Mutating a nanobody against a STAS domain

A tryptophan on a helix, beside an exposed strand edge, marked the site on the target, a STAS domain-containing protein from Chromobacteriaceae. Every structure and binding effect described here was predicted by computation, and none was measured.

Target sequence: MALSIIAGHEQTIYQAAQWRAELDAALRSGEDILLDLSAIEEIDCAGAQVLLWLQREGARLERRVELLSPSRALGAFLLLMGMEDELAFTRGGGGDGS

Starting nanobody: QVQLVESGGGLVQAGGSLRLSCAASGFTSGIRFMGWYRQAPGKQRELVAAIKRNGEIRYADFVKGRFTISRGNAKNTVYLQMNSLSVEDTAVYYCATEIRFPGSTVSFRYWGQGTQVTVSS

This is the structural model for those sequences.
Amino acid sequence: MALSIIAGHEQTIYQAAQWRAELDAALRSGEDILLDLSAIEEIDCAGAQVLLWLQREGARLERRVELLSPSRALGAFLLLMGMEDELAFTRGGGGDGS
Amino acid sequence: QVQLVESGGGLVQAGGSLRLSCAASGFTSGIRFMGWYRQAPGKQRELVAAIKRNGEIRYADFVKGRFTISRGNAKNTVYLQMNSLSVEDTAVYYCATEIRFPGSTVSFRYWGQGTQVTVSS
């Protein structure tokens, strides 16, 4: 069963430790993760590092992690920092996973 | 831990009406919205109607005034009154909610198991 998780509006240095801890707990539950990124309005390098960590850790644990529907703010940040190819977003997003 | 229980589906003739109910149990104080989605065979799940914590209501364009979403007094129950049903409304209808726990950087989306609505001509 996949967990459907929606990232909050702000994912910056002020949230990064808690965000990582919450996503780590989700990974440790043993379930696949569908992370909806459409609500992100503010992000910085710390927030982007949490996403990179999640992708790498999911792969290491052989866990399905899907990064869905990146917001305009997230897309703009990744473009600004030249990071567009470092994160793999899932096409066709949406819906209950399983 | 949140559970959603739908009821009210069934078989109905075209032009008829049904009323769907959904009750949330478990942690409900963090509900950000409750609503209804539907999924017809071979199609993607699509929003039908939703009501946010603040009372704001949204309907999909295909509803065209035929359905009305409402909320019970305790705000953990949602209803969908479906009038003027057509064969195109045949689908499994799912209750859905989004919950934000205090202090969390994320929200969780929860789904009911669904209730079948079948409209015959």
């Amino acid at each position: 069963m996949a967990l459907s998780i929606i990232a909050g509006h702000e994912q910056t240095i002020y949230q990064a430790a808690q965000w990582r801890a919450e996503l780590d707990a989700a990974l440790r539950s043993g379930e696949d993760i569908l992370l909806d990124l459409s609500a992100i309005e503010e992000i910085d390098c710390a927030g982007a590092q949490v996403l990179l960590w999640l992708q790498r850790e999911g792969a290491r644990l052989e866990r399905r992690v899907e990064l869905l529907s990146p917001s305009r703010a997230l897309g703009a940040f990744l473009l600004l920092m030249g990071m567009e190819d470092e994160l793999a977003f899932t096409r066709g997003g949406g819906g209950d996973g399983s | 831990q949140v559970q959603l229980v739908e009821s009210g589906g069934g078989l109905v003739q075209a032009g008829g009406s049904l009323r769907l109910s959904c009750a949330a149990s478990g942690f409900t104080s963090g509900i950000r919205f409750m609503g209804w989605y539907r999924q017809a065979p071979g199609k993607q799940r699509e929003l039908v109607a939703a009501i946010k914590r603040n009372g704001e209501i949204r309907y999909a364009d295909f509803v065209k005034g035929r359905f009305t979403i409402s909320r019970g007094n305790a705000k953990n129950t949602v209803y969908l009154q479906m009038n003027s049903l057509s064969v195109e409304d045949t689908a499994v209808y799912y209750c859905a909610t989004e919950i934000r726990f205090p202090g969390s950087t994320v929200s969780f989306r929860y789904w009911g198991q669904g209730t079948q609505v079948t409209v015959s001509s």

Numbering ran sequentially along each chain, and all mutations were in the binder. Initially its CDR3 loop paired with the target strand, backbone to backbone, through Ser107 and Arg109. Binder Thr105 made hydrogen bonds to target Gly8, Gln11 and Glu22 while resting against Gln15, Gln18 and Trp19. Each step began from the incumbent, the best design so far.

Step 1 was p.Arg100Pro+p.Ser107Gly+p.Phe108Thr. Arg100 had no steady partner, Ser107 paired with target Ile6, and Phe108 lay against target Ile5. Predicted outcome: binder likely far looser than the incumbent. No reliable pose emerged. Proline may have bent the loop, and threonine offered less nonpolar surface than the ring.

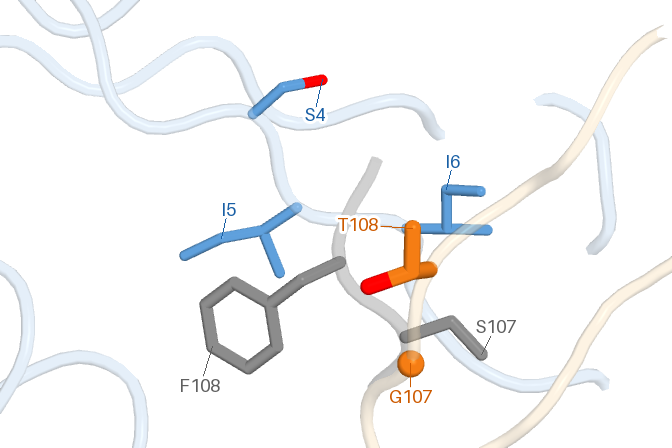
Mutations p.Ser107Gly+p.Phe108Thr beside target Ser4, Ile5 and Ile6, with old side chains gray, new ones orange and target residues blue. Here and below, any dashes link polar atoms that lie close in one sampled model; some don't hold up in repeat predictions, and the text doesn't count them.

Step 2, p.Thr105Ser+p.Ser107Met+p.Arg109Lys, changed the threonine against target Trp19 and both strand-pairing residues, which also touched target Ile6. The modelled complex was likely much looser than with the incumbent. The binder could not be placed with confidence. Serine lacks threonine's methyl group, so poorer packing on the helix was one possible cause.

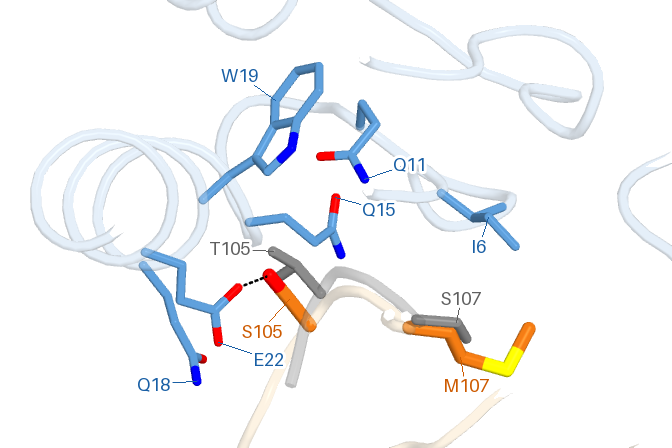
Mutations p.Thr105Ser+p.Ser107Met with target Ile6, Trp19 and Glu22.

Step 3 was p.Ser104Thr+p.Ser107Leu+p.Arg109Lys. Ser104 had hydrogen-bonded to target Glu22, while the other two paired with target Ile6 and Ser4. Relative to the incumbent, the set was predicted to strongly disfavor complex formation. Its placement was uncertain, leaving no contacts to explain why.

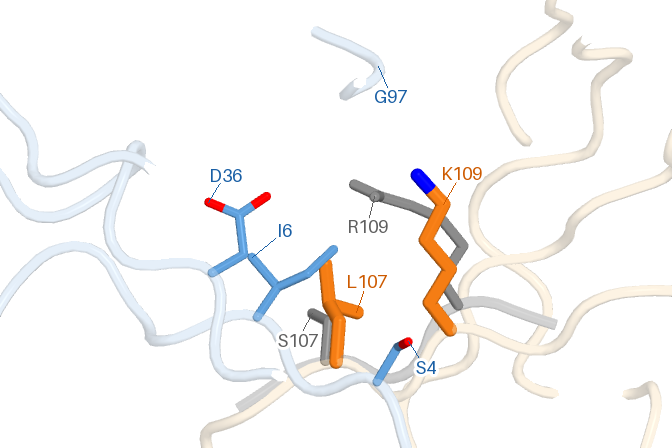
Mutations p.Ser107Leu+p.Arg109Lys with target Ser4, Ile6 and Asp36.

Step 4, p.Arg100Pro+p.Val106Ile+p.Ser107Gly, altered the unengaged arginine, the valine touching target Ile5 and Ile6, and the serine paired with Ile6. Predicted outcome: binder likely far looser than the incumbent. No dependable pose formed. Proline and glycine had appeared together in step 1 too, suggesting that this combination disturbed the loop's shape.

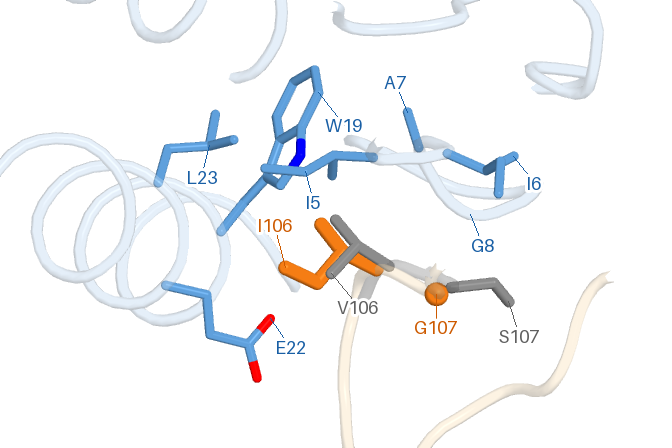
Mutations p.Val106Ile+p.Ser107Gly with target Ile5, Ile6 and Trp19.

Step 5 was p.Ser104Arg+p.Thr105Ser+p.Val106Leu+p.Phe108Thr. The first two residues had bonded to target Glu22, and the other two had covered target Ile5. The computed complex was likely far looser than with the incumbent. Its geometry was unresolved, perhaps because packing against helix and strand changed at once.

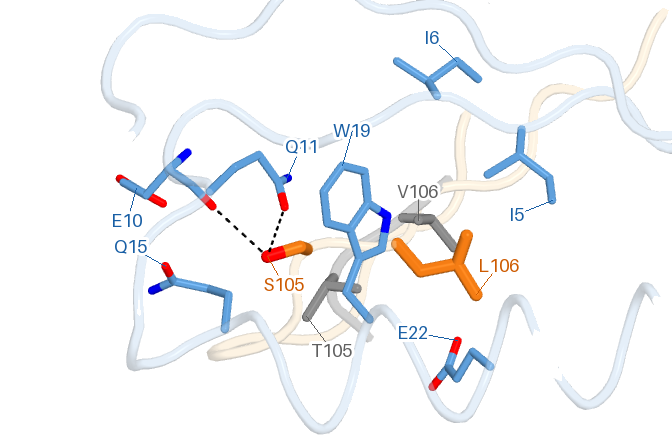
Mutations p.Thr105Ser+p.Val106Leu with target Ile5, Trp19 and Glu22.

Step 6, p.Thr105Ile+p.Phe108Tyr+p.Arg109Trp, replaced residues resting on target Trp19, Ile5 and Ile6, respectively. Relative to the incumbent, it seemed in the model to disfavor complex formation greatly. No trustworthy pose resulted. Isoleucine keeps threonine's branching but lacks its hydroxyl, so losing the side-chain bond to target Glu22 may have contributed.

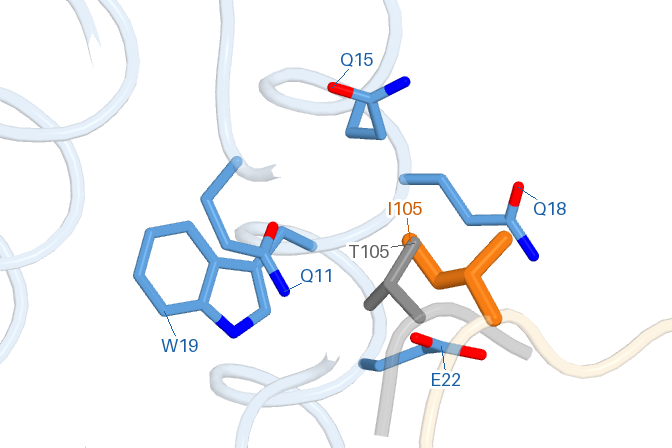
Mutation p.Thr105Ile, laid onto the earlier design's pose, with target Gln18, Trp19 and Glu22.

Step 7, p.Ser104Arg+p.Thr105Met+p.Val106Ile+p.Ser107Leu, rewrote the stretch linking target Glu22 and Trp19 to Ile5 and Ile6. Predicted outcome: binder likely much looser than the incumbent. It found no convincing position. A long methionine plausibly fitted poorly into threonine's small, partly polar niche. The starting design remained the incumbent.

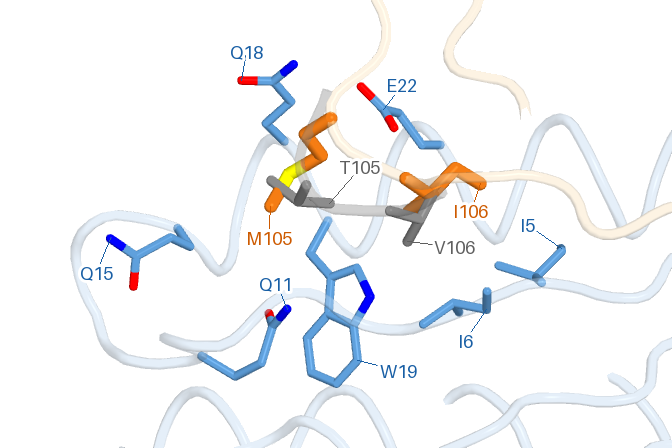
Mutations p.Thr105Met+p.Val106Ile with target Ile5, Trp19 and Glu22.

Step 8 was p.Phe33Arg+p.Lys52Tyr+p.Val106Ile+p.Ser107Gly. Phe33 in CDR1 and Lys52 in CDR2 had no lasting contacts; Val106 touched target Ile5 and Ile6, and Ser107 paired with Ile6. The modelled complex was likely far tighter than with the incumbent, and all four mutations were carried forward.

Binder Ile106 spanned target Ile5 and Glu22, and Gly107 kept the backbone pairing. Arg33 formed a salt bridge with Asp96 in the target's tail and, like Tyr52, hydrogen-bonded to target Ser98. Binder Arg32 and Tyr37 also reached the tail. Both CDR3 mutations had featured in step 4, so their companions apparently decided the difference, possibly through these tail contacts and the absence of proline.

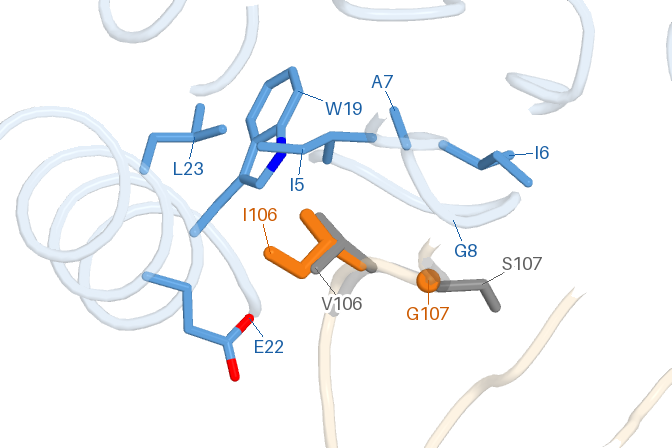
Mutations p.Val106Ile+p.Ser107Gly with target Ile5, Ile6 and Glu22.

Step 9 was p.Arg58Asn+p.Arg100Leu+p.Gly107Ile. Arg58 in CDR2 had held target Asp96 and Ser98, Arg100 grazed target Gly8 and His9, and Gly107 paired with target Ile6. Relative to the incumbent, the set was predicted to strongly disfavor complex formation. Ile107 kept the pairing and added packing, but Asn58 and Leu100 found no steady partners. Binder Arg32, Arg33 and Tyr37 also lost bonds to the tail, whose release may have explained the drop.

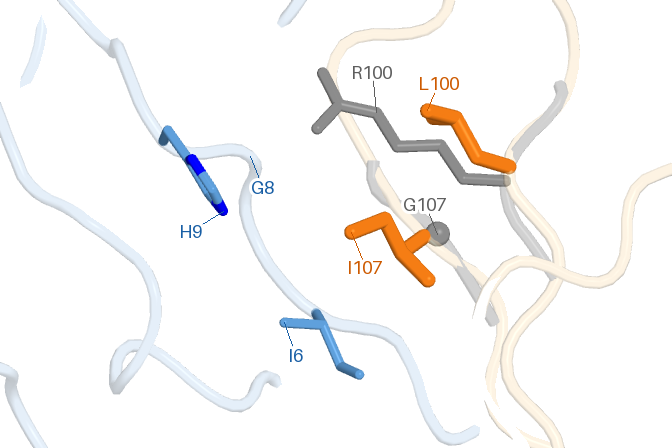
Mutations p.Arg100Leu+p.Gly107Ile with target Ile6, Gly8 and His9.

Step 10, p.Arg58Asn+p.Ser104Asn+p.Phe108Leu, changed the partners of target Asp96, Glu22 and Ile5, respectively. Predicted outcome: binder likely far looser than the incumbent. Asn58 left the tail, Asn104 merely leaned on target Glu22, and Leu108 skimmed the strand. Binder Ile106 gained a backbone bond to that glutamate, apparently too little to offset the lost salt bridge and hydrogen bonds.

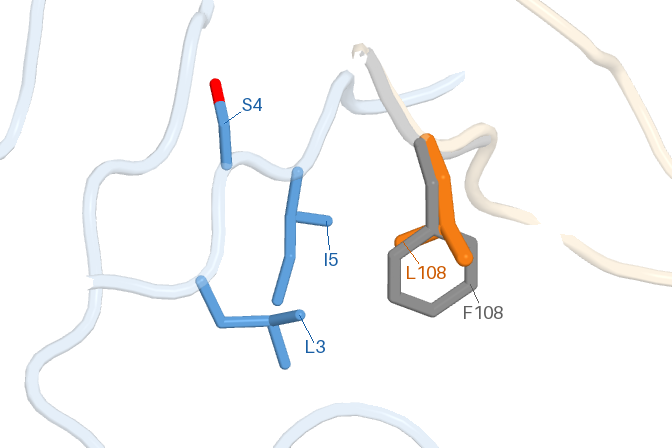
Mutation p.Phe108Leu with target Leu3, Ser4 and Ile5.

Step 11 was p.Arg32Asp+p.Arg58Leu+p.Arg109Ile. All three arginines had bonded to the target's tail; Arg109 also paired with target Ser4, touched Ile6 and made a salt bridge with Asp36. The computed complex was likely tighter than with the incumbent, and the set was adopted.

The pose shifted. Asp32 had no stable contact and Leu58 only brushed target Ser38, but Ile109 kept the backbone pairing and packed against target Ser4, Ile5, Ile6 and Asp36. Binder Arg33 and Tyr37 traded the tail for hydrogen bonds to target Ser38 and Asp36, respectively. Isoleucine suits strands, and closer contact with the folded domain may have made the glycine-rich tail dispensable.

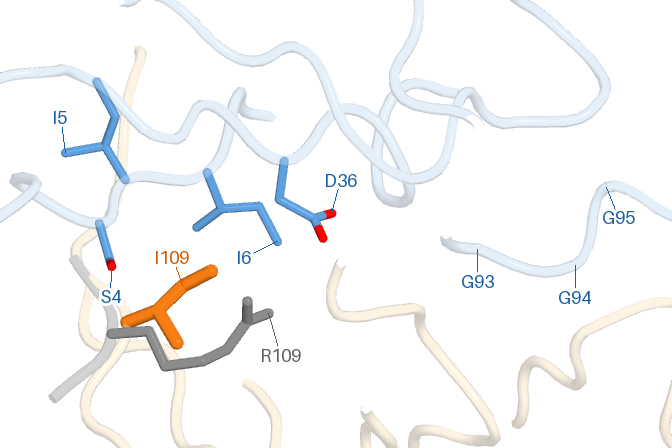
Mutation p.Arg109Ile with target Ser4, Ile5, Ile6 and Asp36.

Step 12 was p.Arg33His+p.Thr105Asn+p.Phe108Glu. Arg33 had bonded to target Ser38, Thr105 sat against target Trp19 and Glu22, and Phe108 covered target Leu3 and Ile5. Relative to the incumbent, these mutations were predicted to disfavor complex formation sharply. No credible pose remained. Glutamate may have brought charge onto a nonpolar patch, and asparagine may have misfitted the threonine niche.

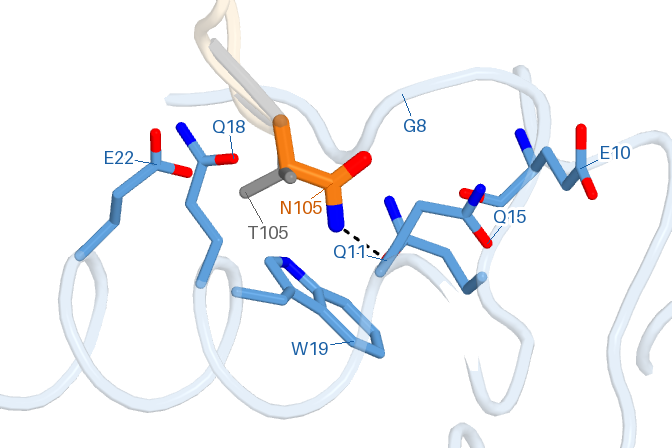
Mutation p.Thr105Asn with target Gly8, Gln11, Trp19 and Glu22.

Step 13, p.Arg33Ile+p.Tyr52Ile+p.Ser104Asn+p.Gly107Val, replaced residues contacting target Ser38, His9, Glu22 and Ile6, in that order. Predicted outcome: binder likely far looser than the incumbent. In a different pose, Val107 still paired with the strand, but neither isoleucine engaged steadily and Asn104 only grazed target Gly8. Losing the polar contacts on either side of the strand probably contributed.

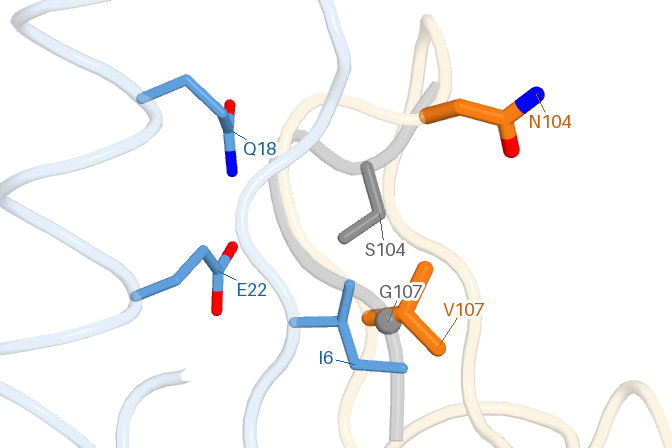
Mutations p.Ser104Asn+p.Gly107Val with target Ile6, Gln18 and Glu22.

Step 14 was p.Gly103Ala+p.Ser104Tyr+p.Ile106Val. Gly103 had bonded through its backbone to target Gln18, Ser104 bonded to target Glu22, and Ile106 touched target Ile5 and Glu22. The modelled complex was likely about as tight as with the incumbent, which stayed. Ala103 and Val106 kept their backbone bonds, and Tyr104 lay against the glutamate. Binder Thr105 lost its bonds to target Gly8 and Gln11, while Arg100 gained one to target Ala7, so gains and losses perhaps cancelled.

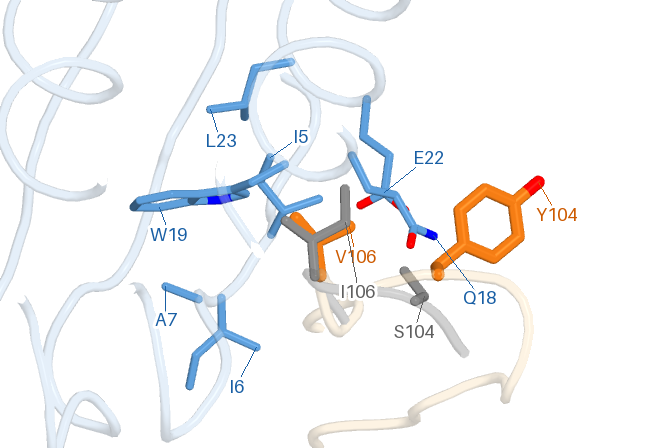
Mutations p.Ser104Tyr+p.Ile106Val with target Ile5, Gln18 and Glu22.

Step 15, p.Arg33Pro+p.Tyr52Leu+p.Ile106Tyr, changed the partners of target Ser38 and His9 and the residue between target Ile5 and Glu22. Relative to the incumbent, it was predicted to strongly disfavor complex formation. The binder had no reliable placement. Tyrosine was possibly too bulky for the gap between strand and helix, and proline could not supply arginine's hydrogen bond.

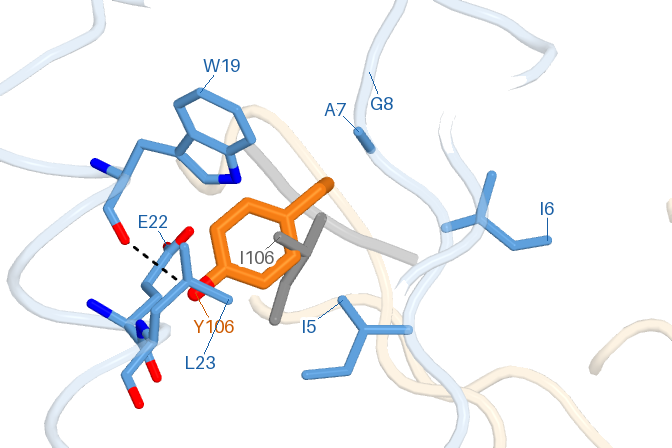
Mutation p.Ile106Tyr with target Ile5, Trp19, Glu22 and Leu23.

Step 16 was p.Arg53Ser+p.Glu98Ala+p.Phe108Ile. Arg53 in CDR2 had no steady partner, binder Glu98 rested on target Ile6, and Phe108 covered target Leu3 and Ile5. Predicted outcome: binder likely tighter than the incumbent. All three were kept. Ala98 still touched target Ile6, Ile108 only brushed the strand, and binder Arg100 gained a bond to the backbone of target Ala7. Removing a carboxylate beside a hydrophobic residue may have helped, although no mutation was tested alone.

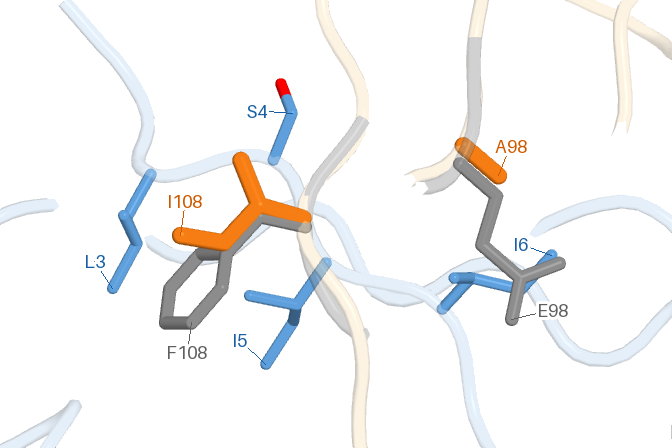
Mutations p.Glu98Ala+p.Phe108Ile with target Leu3, Ile5 and Ile6.

Step 17 was p.Asp32Arg+p.Ser53Arg+p.Arg100Pro+p.Ile108Thr. Asp32 and Ser53 had no lasting contacts, Arg100 bonded to target Ala7, and Ile108 skimmed the strand. The computed complex was likely looser than with the incumbent. Arg32 grazed target His9, Arg53 stayed unengaged and Thr108 hardly met the strand. Pro100 made no bond to target Ala7 and binder Leu58 lost its packing on target Ser38, either of which may have mattered.

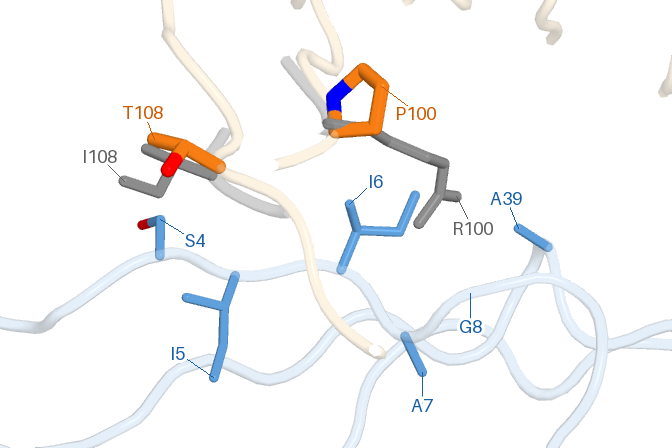
Mutations p.Arg100Pro+p.Ile108Thr with target Ser4, Ile6 and Ala7.

The best design was therefore that of step 16, which built on steps 8 and 11. It was predicted to bind far better than the start, with a confidently modelled interface.

Final nanobody: QVQLVESGGGLVQAGGSLRLSCAASGFTSGIDRMGWYRQAPGKQRELVAAIYSNGEILYADFVKGRFTISRGNAKNTVYLQMNSLSVEDTAVYYCATAIRFPGSTIGIIYWGQGTQVTVSS

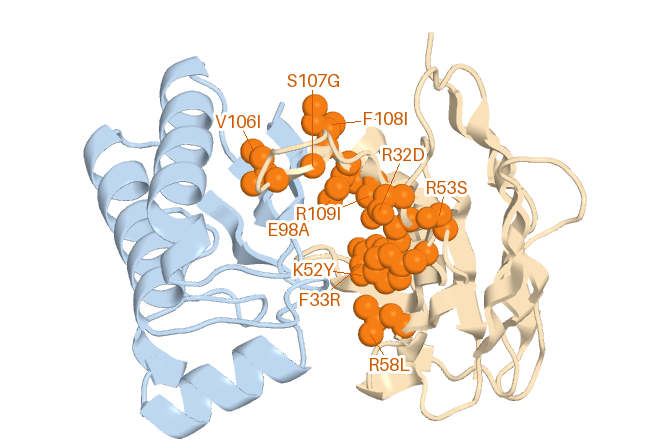
The whole final complex, with the target pale blue, the binder pale orange and side chains differing from the start as orange spheres.

The predictions favored a CDR3 that paired its backbone with target Ser4, Ile6 and Gly8 and set Thr105 against target Trp19 and Glu22. Every variant replacing that threonine fared far worse, though always with other mutations present. The preferred binder had a modest branched aliphatic residue at 106, glycine at 107, isoleucine at 109 and alanine at 98. Position 108 did not require a ring, and 104 accepted serine or, in one combination, tyrosine.

Around this core, the predictions favored polar partners on the folded domain: binder Arg33 and Tyr37 at target Asp36, Arg100 at target Ala7, and framework Gln44 and Asp61 at target Glu66 and Arg72, respectively. They disfavored combinations carrying proline at binder position 33 or 100, tyrosine at 106 or glutamate at 108, and those that gave up polar contacts without enough new contact in return.